# Reading side-chain changes in a minibinder for yeast PET54

Target, Saccharomyces cerevisiae PET54: MKASSKAIKLVLDHLKSTGRVLGSVESGNSATISEKTASVNKQQQLQEKKPSVLQYRSYNPYLVKEDFLSILPENLYKKRGQFTNELDFQLMKVRDPKYFQFKDQYYLFFNDYNSLTEYIKLTKHSRINKIRVKMTPLAQPLPTLLTKLQRYSKNLYNAFRSSEQYFEGLNEKVDVSGEFTTNQLRSILDSVEEIENKSVLVWNIPTKLRSHDILNYFWFYNIRSSFKIYWDDEMKRNLRFISFENSHDAYRFKRNYHGLLAKELLTLSEKGDAADYSLEMDDSKILIEHLSE

Starting minibinder, 102 residues: SDEVRELLQRAHILLEYAARQILFAFELADQGDYEHAIRGFNDALEWLEKALDLLDQARKKAEELGDPSLAEGIRVEMKEARERLELAEERIQRAEQKLKEK

The predicted pose of the binder on its target:
Amino acid sequence: MKASSKAIKLVLDHLKSTGRVLGSVESGNSATISEKTASVNKQQQLQEKKPSVLQYRSYNPYLVKEDFLSILPENLYKKRGQFTNELDFQLMKVRDPKYFQFKDQYYLFFNDYNSLTEYIKLTKHSRINKIRVKMTPLAQPLPTLLTKLQRYSKNLYNAFRSSEQYFEGLNEKVDVSGEFTTNQLRSILDSVEEIENKSVLVWNIPTKLRSHDILNYFWFYNIRSSFKIYWDDEMKRNLRFISFENSHDAYRFKRNYHGLLAKELLTLSEKGDAADYSLEMDDSKILIEHLSE
Amino acid sequence: SDEVRELLQRAHILLEYAARQILFAFELADQGDYEHAIRGFNDALEWLEKALDLLDQARKKAEELGDPSLAEGIRVEMKEARERLELAEERIQRAEQKLKEK
Repeated sequence: MKASSKAIKLVLDHLKSTGRVLGSVESGNSATISEKTASVNKQQQLQEKKPSVLQYRSYNPYLVKEDFLSILPENLYKKRGQFTNELDFQLMKVRDPKYFQFKDQYYLFFNDYNSLTEYIKLTKHSRINKIRVKMTPLAQPLPTLLTKLQRYSKNLYNAFRSSEQYFEGLNEKVDVSGEFTTNQLRSILDSVEEIENKSVLVWNIPTKLRSHDILNYFWFYNIRSSFKIYWDDEMKRNLRFISFENSHDAYRFKRNYHGLLAKELLTLSEKGDAADYSLEMDDSKILIEHLSE
Repeated sequence: SDEVRELLQRAHILLEYAARQILFAFELADQGDYEHAIRGFNDALEWLEKALDLLDQARKKAEELGDPSLAEGIRVEMKEARERLELAEERIQRAEQKLKEK
């Protein structure tokens, strides 16, 4: 298990993309920034400053905080275990706000810019899984970043509660506040983490299983919300969001069903027969992503 | 613009689906189950190609709409997806070699 996780991390990092259209294009559209600096409200001096956020691009969705701590110089890491934790950052996997798909990047949120600068200095020759580290400060203004995070947080919270709230909330405007503080950012990240710990994305649950069938079959898991968040009738692929009352049930749901053949789930749920099982479905597997992993 | 956005969303979702298939295939290969790992990698290749087709449709539409910046961004995504496809092909060859050594 642990050795396989290392091998997976190495290969995923070789899949690394440098030119991320999903997240990187947004910074190129600020040709008028210089004309607007004089008209900015009192928040331009940035009581909230430039965001103290590093971006790390990787196809590997399994990086954890320890992966970013372990690349600090060994004498600082080993000798000052608490001290390296005091270069204190929160790690966030970046996901799109509509389908919660991983965007092949991580944000490291530092308390201040000096800590960010020191981290870059200390890690500039380091490697994660044999891939040279390239940590890039976010160029986005803090209000833009917080608006994106608020959109994600709202969509995730709504999905956690119900399909109706998720779909109704997609078109609601996110209120952009001019007051952005590090404490507000930390609060958003903590609430997102709490919900992500209790949520999974599931590929390929058979379309014969409607939401009530899923709730009935999985009643032992204390499911809070379950709905198809994405479906493509042409490609015959679907993605389901499932939230749980607690993180333990989310983890054991993945442990028990990840990699199960979709047609076997029909048999287990008593919604298909053996003939359908063997002849009419492709060999798609149930693939489960826990949002916090 | 809406058509391009929808095509890109579908492509991005299929790219992530393919990535999840690759991860599962690696788990199988690490357990020594090279036969099922090869199947998983081949499945991922098929979905990468479907995602590339959607990206190409989006690129063509962006060109029709006169948005060369968007079209170029999509070309970069297509290049990245092809790199993933090449890596999956390399892993299939490795798994096939491991099967022969057994």

The site on PET54 combines a helix bearing V11 and L15, strands bearing W203, R237, L287 and E289, and loop residues such as Y99, M235, H258 and K285. The binder's first helix supplies most of the starting contacts, with support from its second and third. Every structure and outcome here comes from computation rather than experiment.

Each design is made from the baseline, the best sequence so far, and compared with it.

## 1. R20->Y + Q21->W

Carrying R20->Y + Q21->W, the modelled complex appears less stable than the baseline. On helix 1, binder R20 forms a salt bridge with target E289. Tyrosine substitutes a hydrogen bond and reaches target W203 and L287, while the tryptophan lies against target S284, K285 and L287. The binder shifts and loses contacts elsewhere. The missing charge or the added bulk may be responsible, and neither change is kept.

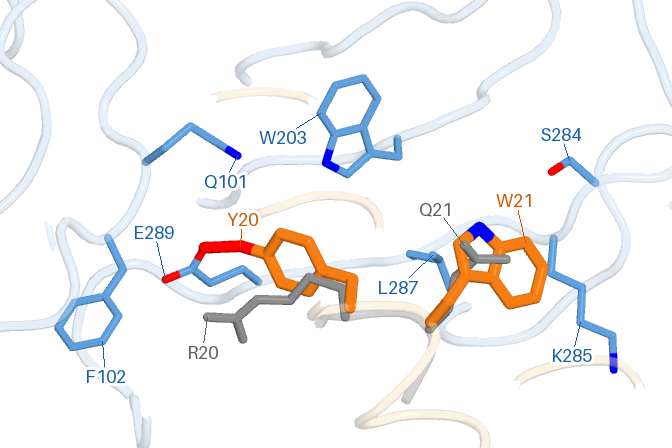
R20->Y + Q21->W, with old side chains in gray, new ones in orange, and target residues including W203, L287 and E289 in blue. Only one of the repeated predictions is pictured each time, with dashes for its possible hydrogen bonds; the text counts only contacts that most of the models share.

## 2. E77->W

With E77->W, predicted binding is essentially unaffected. Binder E77, on helix 3, has no lasting partner, whereas tryptophan meets the hydrophobic target residues V21, L22 and V25. Other contacts come and go, including the loss of binder Y17's contact with target L287, so gains and losses may cancel. The baseline stands.

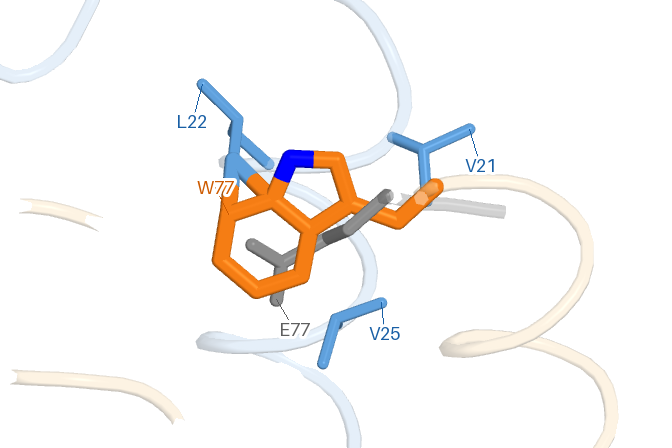
E77->W beside target V21, L22 and V25.

## 3. Q21->F + R84->M

Our calculations indicate that Q21->F + R84->M strongly disfavors complex formation. In the baseline, binder Q21 grazes target L287, and binder R84 on helix 3 forms a salt bridge with target D104. Methionine cannot keep that bridge, and phenylalanine may crowd position 21, but the model offers no reliable placement in which to check either idea. Both changes are dropped.

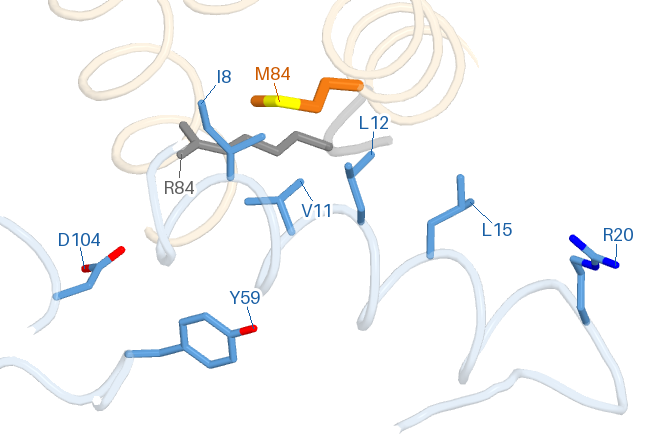
R84->M with target residues including L15, R20 and D104.

## 4. Q21->L + H36->E

Carrying Q21->L + H36->E, the complex is predicted to be more stable than the baseline. Leucine settles against target L287, which glutamine only brushed. On helix 2, glutamate replaces a histidine with no regular partner and forms a salt bridge with target K285. Both the hydrophobic match and the charge match plausibly help, though their shares cannot be separated. This design becomes the baseline.

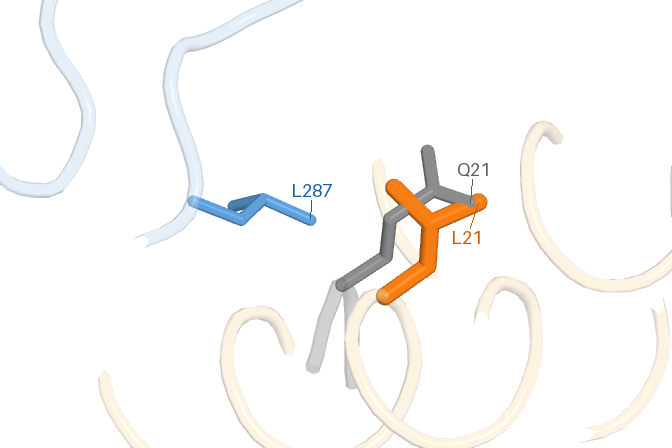
Q21->L beside target L287.

## 5. F24->N + K79->Y

As for F24->N + K79->Y, computed binding stays about the same. Binder F24 on helix 1 covers target H258, G259, K285 and L287. The smaller asparagine still touches L287 and hydrogen-bonds to H258. On helix 3, the new tyrosine adds packing and a hydrogen bond with target R20. These additions may offset the lost ring, and the baseline is unchanged.

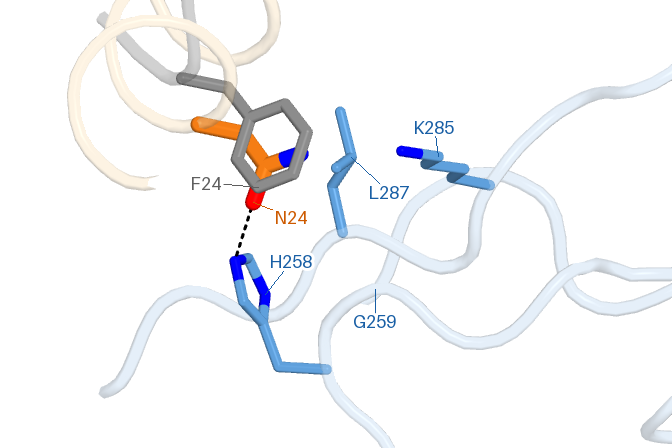
F24->N with target H258, G259, K285 and L287.

## 6. L21->Y + K50->I

The calculations indicate that L21->Y + K50->I weighs heavily against complex formation. Binder L21 had rested on target L287, while K50 on binder helix 2 only skimmed target M235. The new arrangement is too uncertain to read. Every design with an aromatic residue at position 21 has fared worse, which suggests limited room there, although each also carries another change. The baseline keeps L21 and K50.

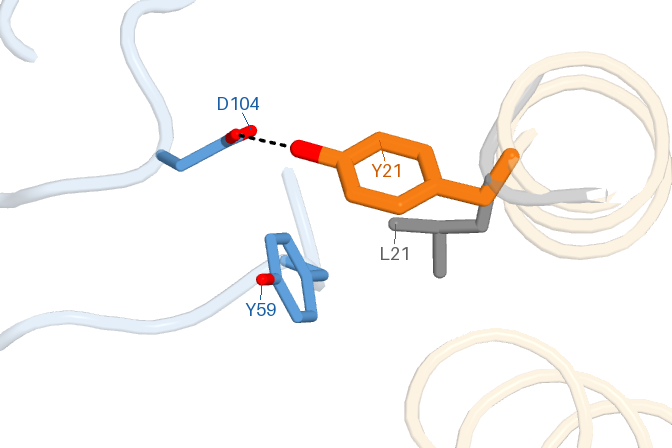
L21->Y with target Y59 and D104, the old binder overlaid on the new pose.

## 7. F24->Q + L87->F

With F24->Q + L87->F, the modelled complex appears less stable than the baseline. Of the target residues that binder F24 covers, glutamine retains only L287, without the hydrogen bond to H258 that asparagine made. Binder position 87, on helix 3, has no consistent contact in either model. The binder moves, perhaps because its hold near target H258 loosens, and the pair is set aside.

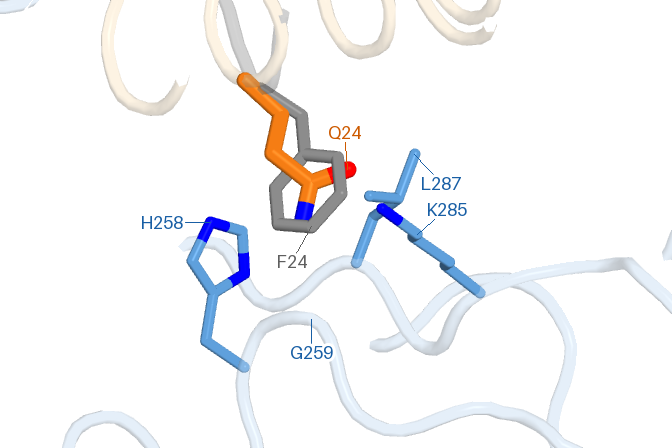
F24->Q with target H258, G259, K285 and L287, the old binder overlaid on the new pose.

## 8. F24->H + G40->E

On the matter of F24->H + G40->E, predicted binding improves slightly. Histidine keeps a ring against target H258 and L287 but gives up G259 and K285. On helix 2, glutamate replaces a glycine and forms a salt bridge with that same target lysine. The pose adjusts, bringing binder I13 against target Q101. Extra negative charge near the lysine may help, though neither change is tested alone. Both enter the baseline.

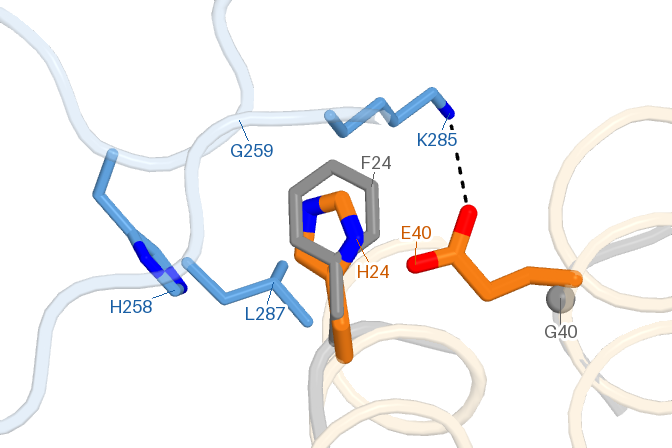
F24->H + G40->E with target H258, K285 and L287, the old binder overlaid on the new pose.

## 9. A19->Q + E80->Q + R82->Y

By our calculations, A19->Q + E80->Q + R82->Y greatly disfavors the complex. In the baseline, binder R82 on helix 3 hydrogen-bonds to target T18 and to the backbone of target L15 and G19, while binder A19 and E80 make little or no contact. Tyrosine cannot reproduce arginine's spread of hydrogen-bond donors. That is one possible cause, but the changes come together and yield no dependable pose. None is retained.

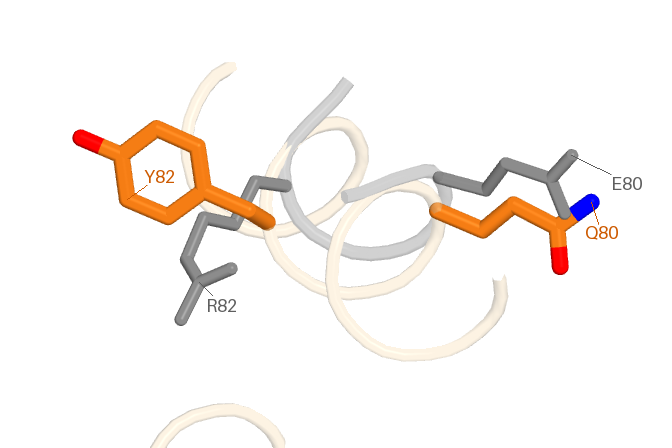
R82->Y + E80->Q, the old binder overlaid on the new pose.

## 10. E77->V

Carrying E77->V, the complex is predicted to be far less stable than the baseline. Binder E77 lies against target V21 and L22 in the current baseline, and with valine the binder cannot be placed with confidence. Tryptophan was tolerated on an earlier baseline, so lost charge alone seems an incomplete explanation. Valine's short, branched side chain may suit the helix poorly. Glutamate stays.

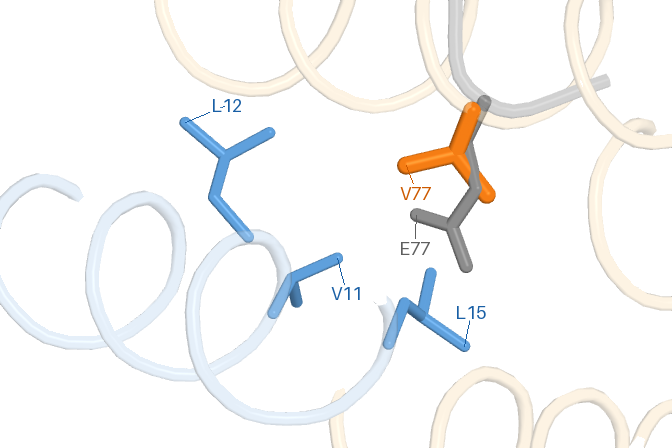
E77->V with target V11, L12 and L15, the old binder overlaid on the new pose.

## 11. A19->Y + H24->N + E27->H

With A19->Y + H24->N + E27->H, predicted binding suffers. All three sit on helix 1, where tyrosine, like alanine, finds no lasting partner. Binder E27's hydrogen bond to target H258 disappears, asparagine makes one instead, and the pose shifts. Since N24 was tolerated in design 5, the other changes or the combination seem likelier causes. The baseline remains.

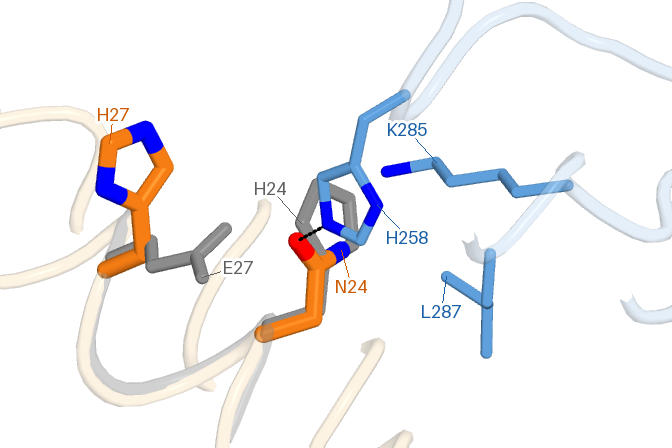
H24->N + E27->H with target H258, K285 and L287, the old binder overlaid on the new pose.

## 12. E16->A + A19->H + G73->D

Our calculations indicate that E16->A + A19->H + G73->D slightly favors complex formation. On helix 1, alanine preserves contact with target Q101 while removing a negative charge near target D104. The histidine only brushes target Y59 and P61, and the aspartate on helix 3 has no regular partner. As the pose moves, binder Y17 gains target M235 and binder I13 loses target Q101. Relief of charge repulsion is a reasonable but untested explanation. All three changes join the baseline.

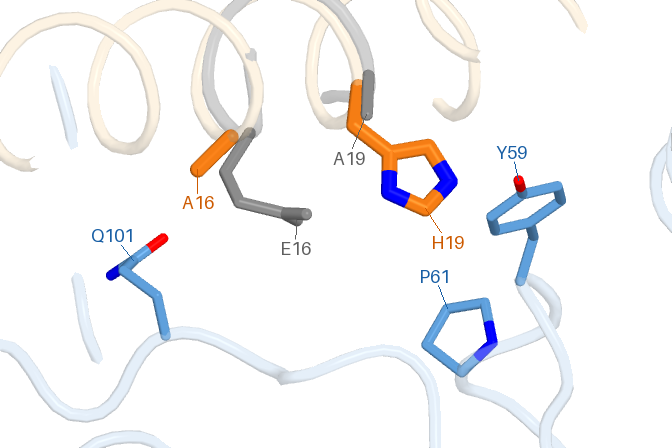
E16->A + A19->H with target Y59, P61 and Q101, the old binder overlaid on the new pose.

## 13. E80->W + R91->W

Carrying E80->W + R91->W, the modelled complex appears about as stable as the baseline. On helix 3, position 80 trades a salt bridge with target R20 for packing against target L22 and E26. Position 91, previously at the fringe, reaches target L10 and hydrogen-bonds to target H14. Losses elsewhere, including binder L87's contact with target L15, may balance these gains. Neither tryptophan is kept.

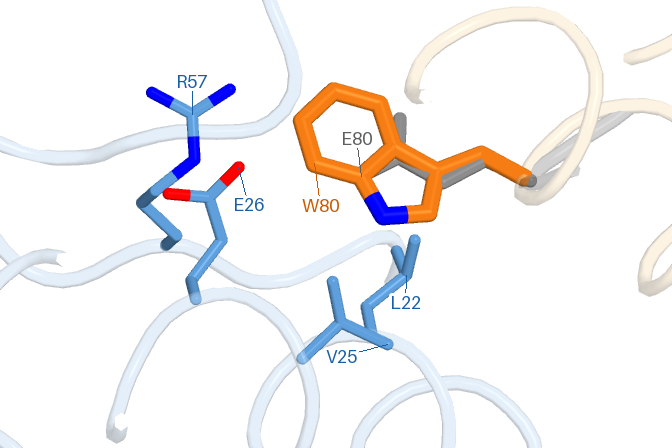
E80->W with target L22, V25, E26 and R57, the old binder overlaid on the new pose.

## 14. E83->T

As for E83->T, computed binding hardly changes. This helix 3 position goes from grazing target L15 and T18 to grazing target Y59, suggesting a peripheral role. Nearby, binder E80 loses its salt bridge with target R20 and gains a hydrogen bond from its backbone to target Y59. The baseline retains E83.

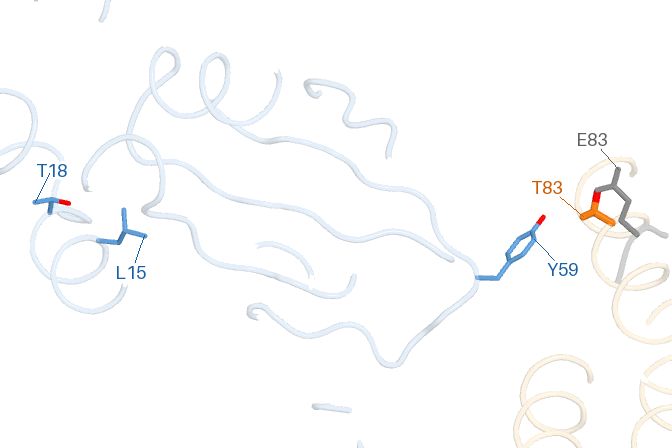
E83->T with target L15, T18 and Y59.

## What PET54 wants from a binder

Design 12 is the best overall, and its predicted binding is far better than that of the start. It carries E16->A + A19->H + Q21->L + F24->H + H36->E + G40->E + G73->D.

Final sequence: SDEVRELLQRAHILLAYAHRLILHAFELADQGDYEEAIREFNDALEWLEKALDLLDQARKKAEELGDPSLAEDIRVEMKEARERLELAEERIQRAEQKLKEK

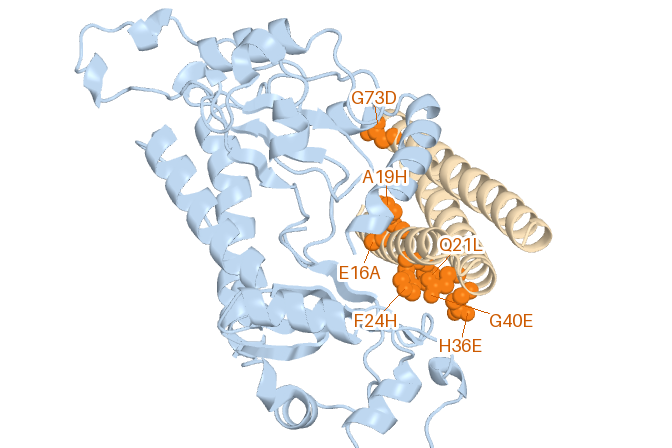
The whole final complex, with the target in pale blue, the binder in pale orange, and side chains that differ from the start as orange spheres.

The predictions favor an interface centered on binder helix 1. There, I13 meets target Y99 and Y230, and L23 meets target P61 and Y62. Binder Y17 rests on target W203 and hydrogen-bonds to target N204 and R237, while binder L14 and helix 2's W47 cover target M235. These positions were never varied, so their importance is inferred from contacts. Among those that were, the favored designs have leucine at 21 against target L287, and histidine at 24 with glutamate at 27 beside target H258.

The predictions also favor complementary charges: binder E36 and E40 with target K285, binder R10 with target D232 and E234, binder R20 with target E289, and binder R84 with target D104. A small neutral residue at binder position 16 avoids a like charge near that aspartate.

The models argue against valine at binder position 77 and, less directly because those changes came in combination, against aromatic residues at 21 or replacing the arginines at 20, 82 and 84. Tryptophans added along helix 3 create new contacts but bring no predicted gain in binding.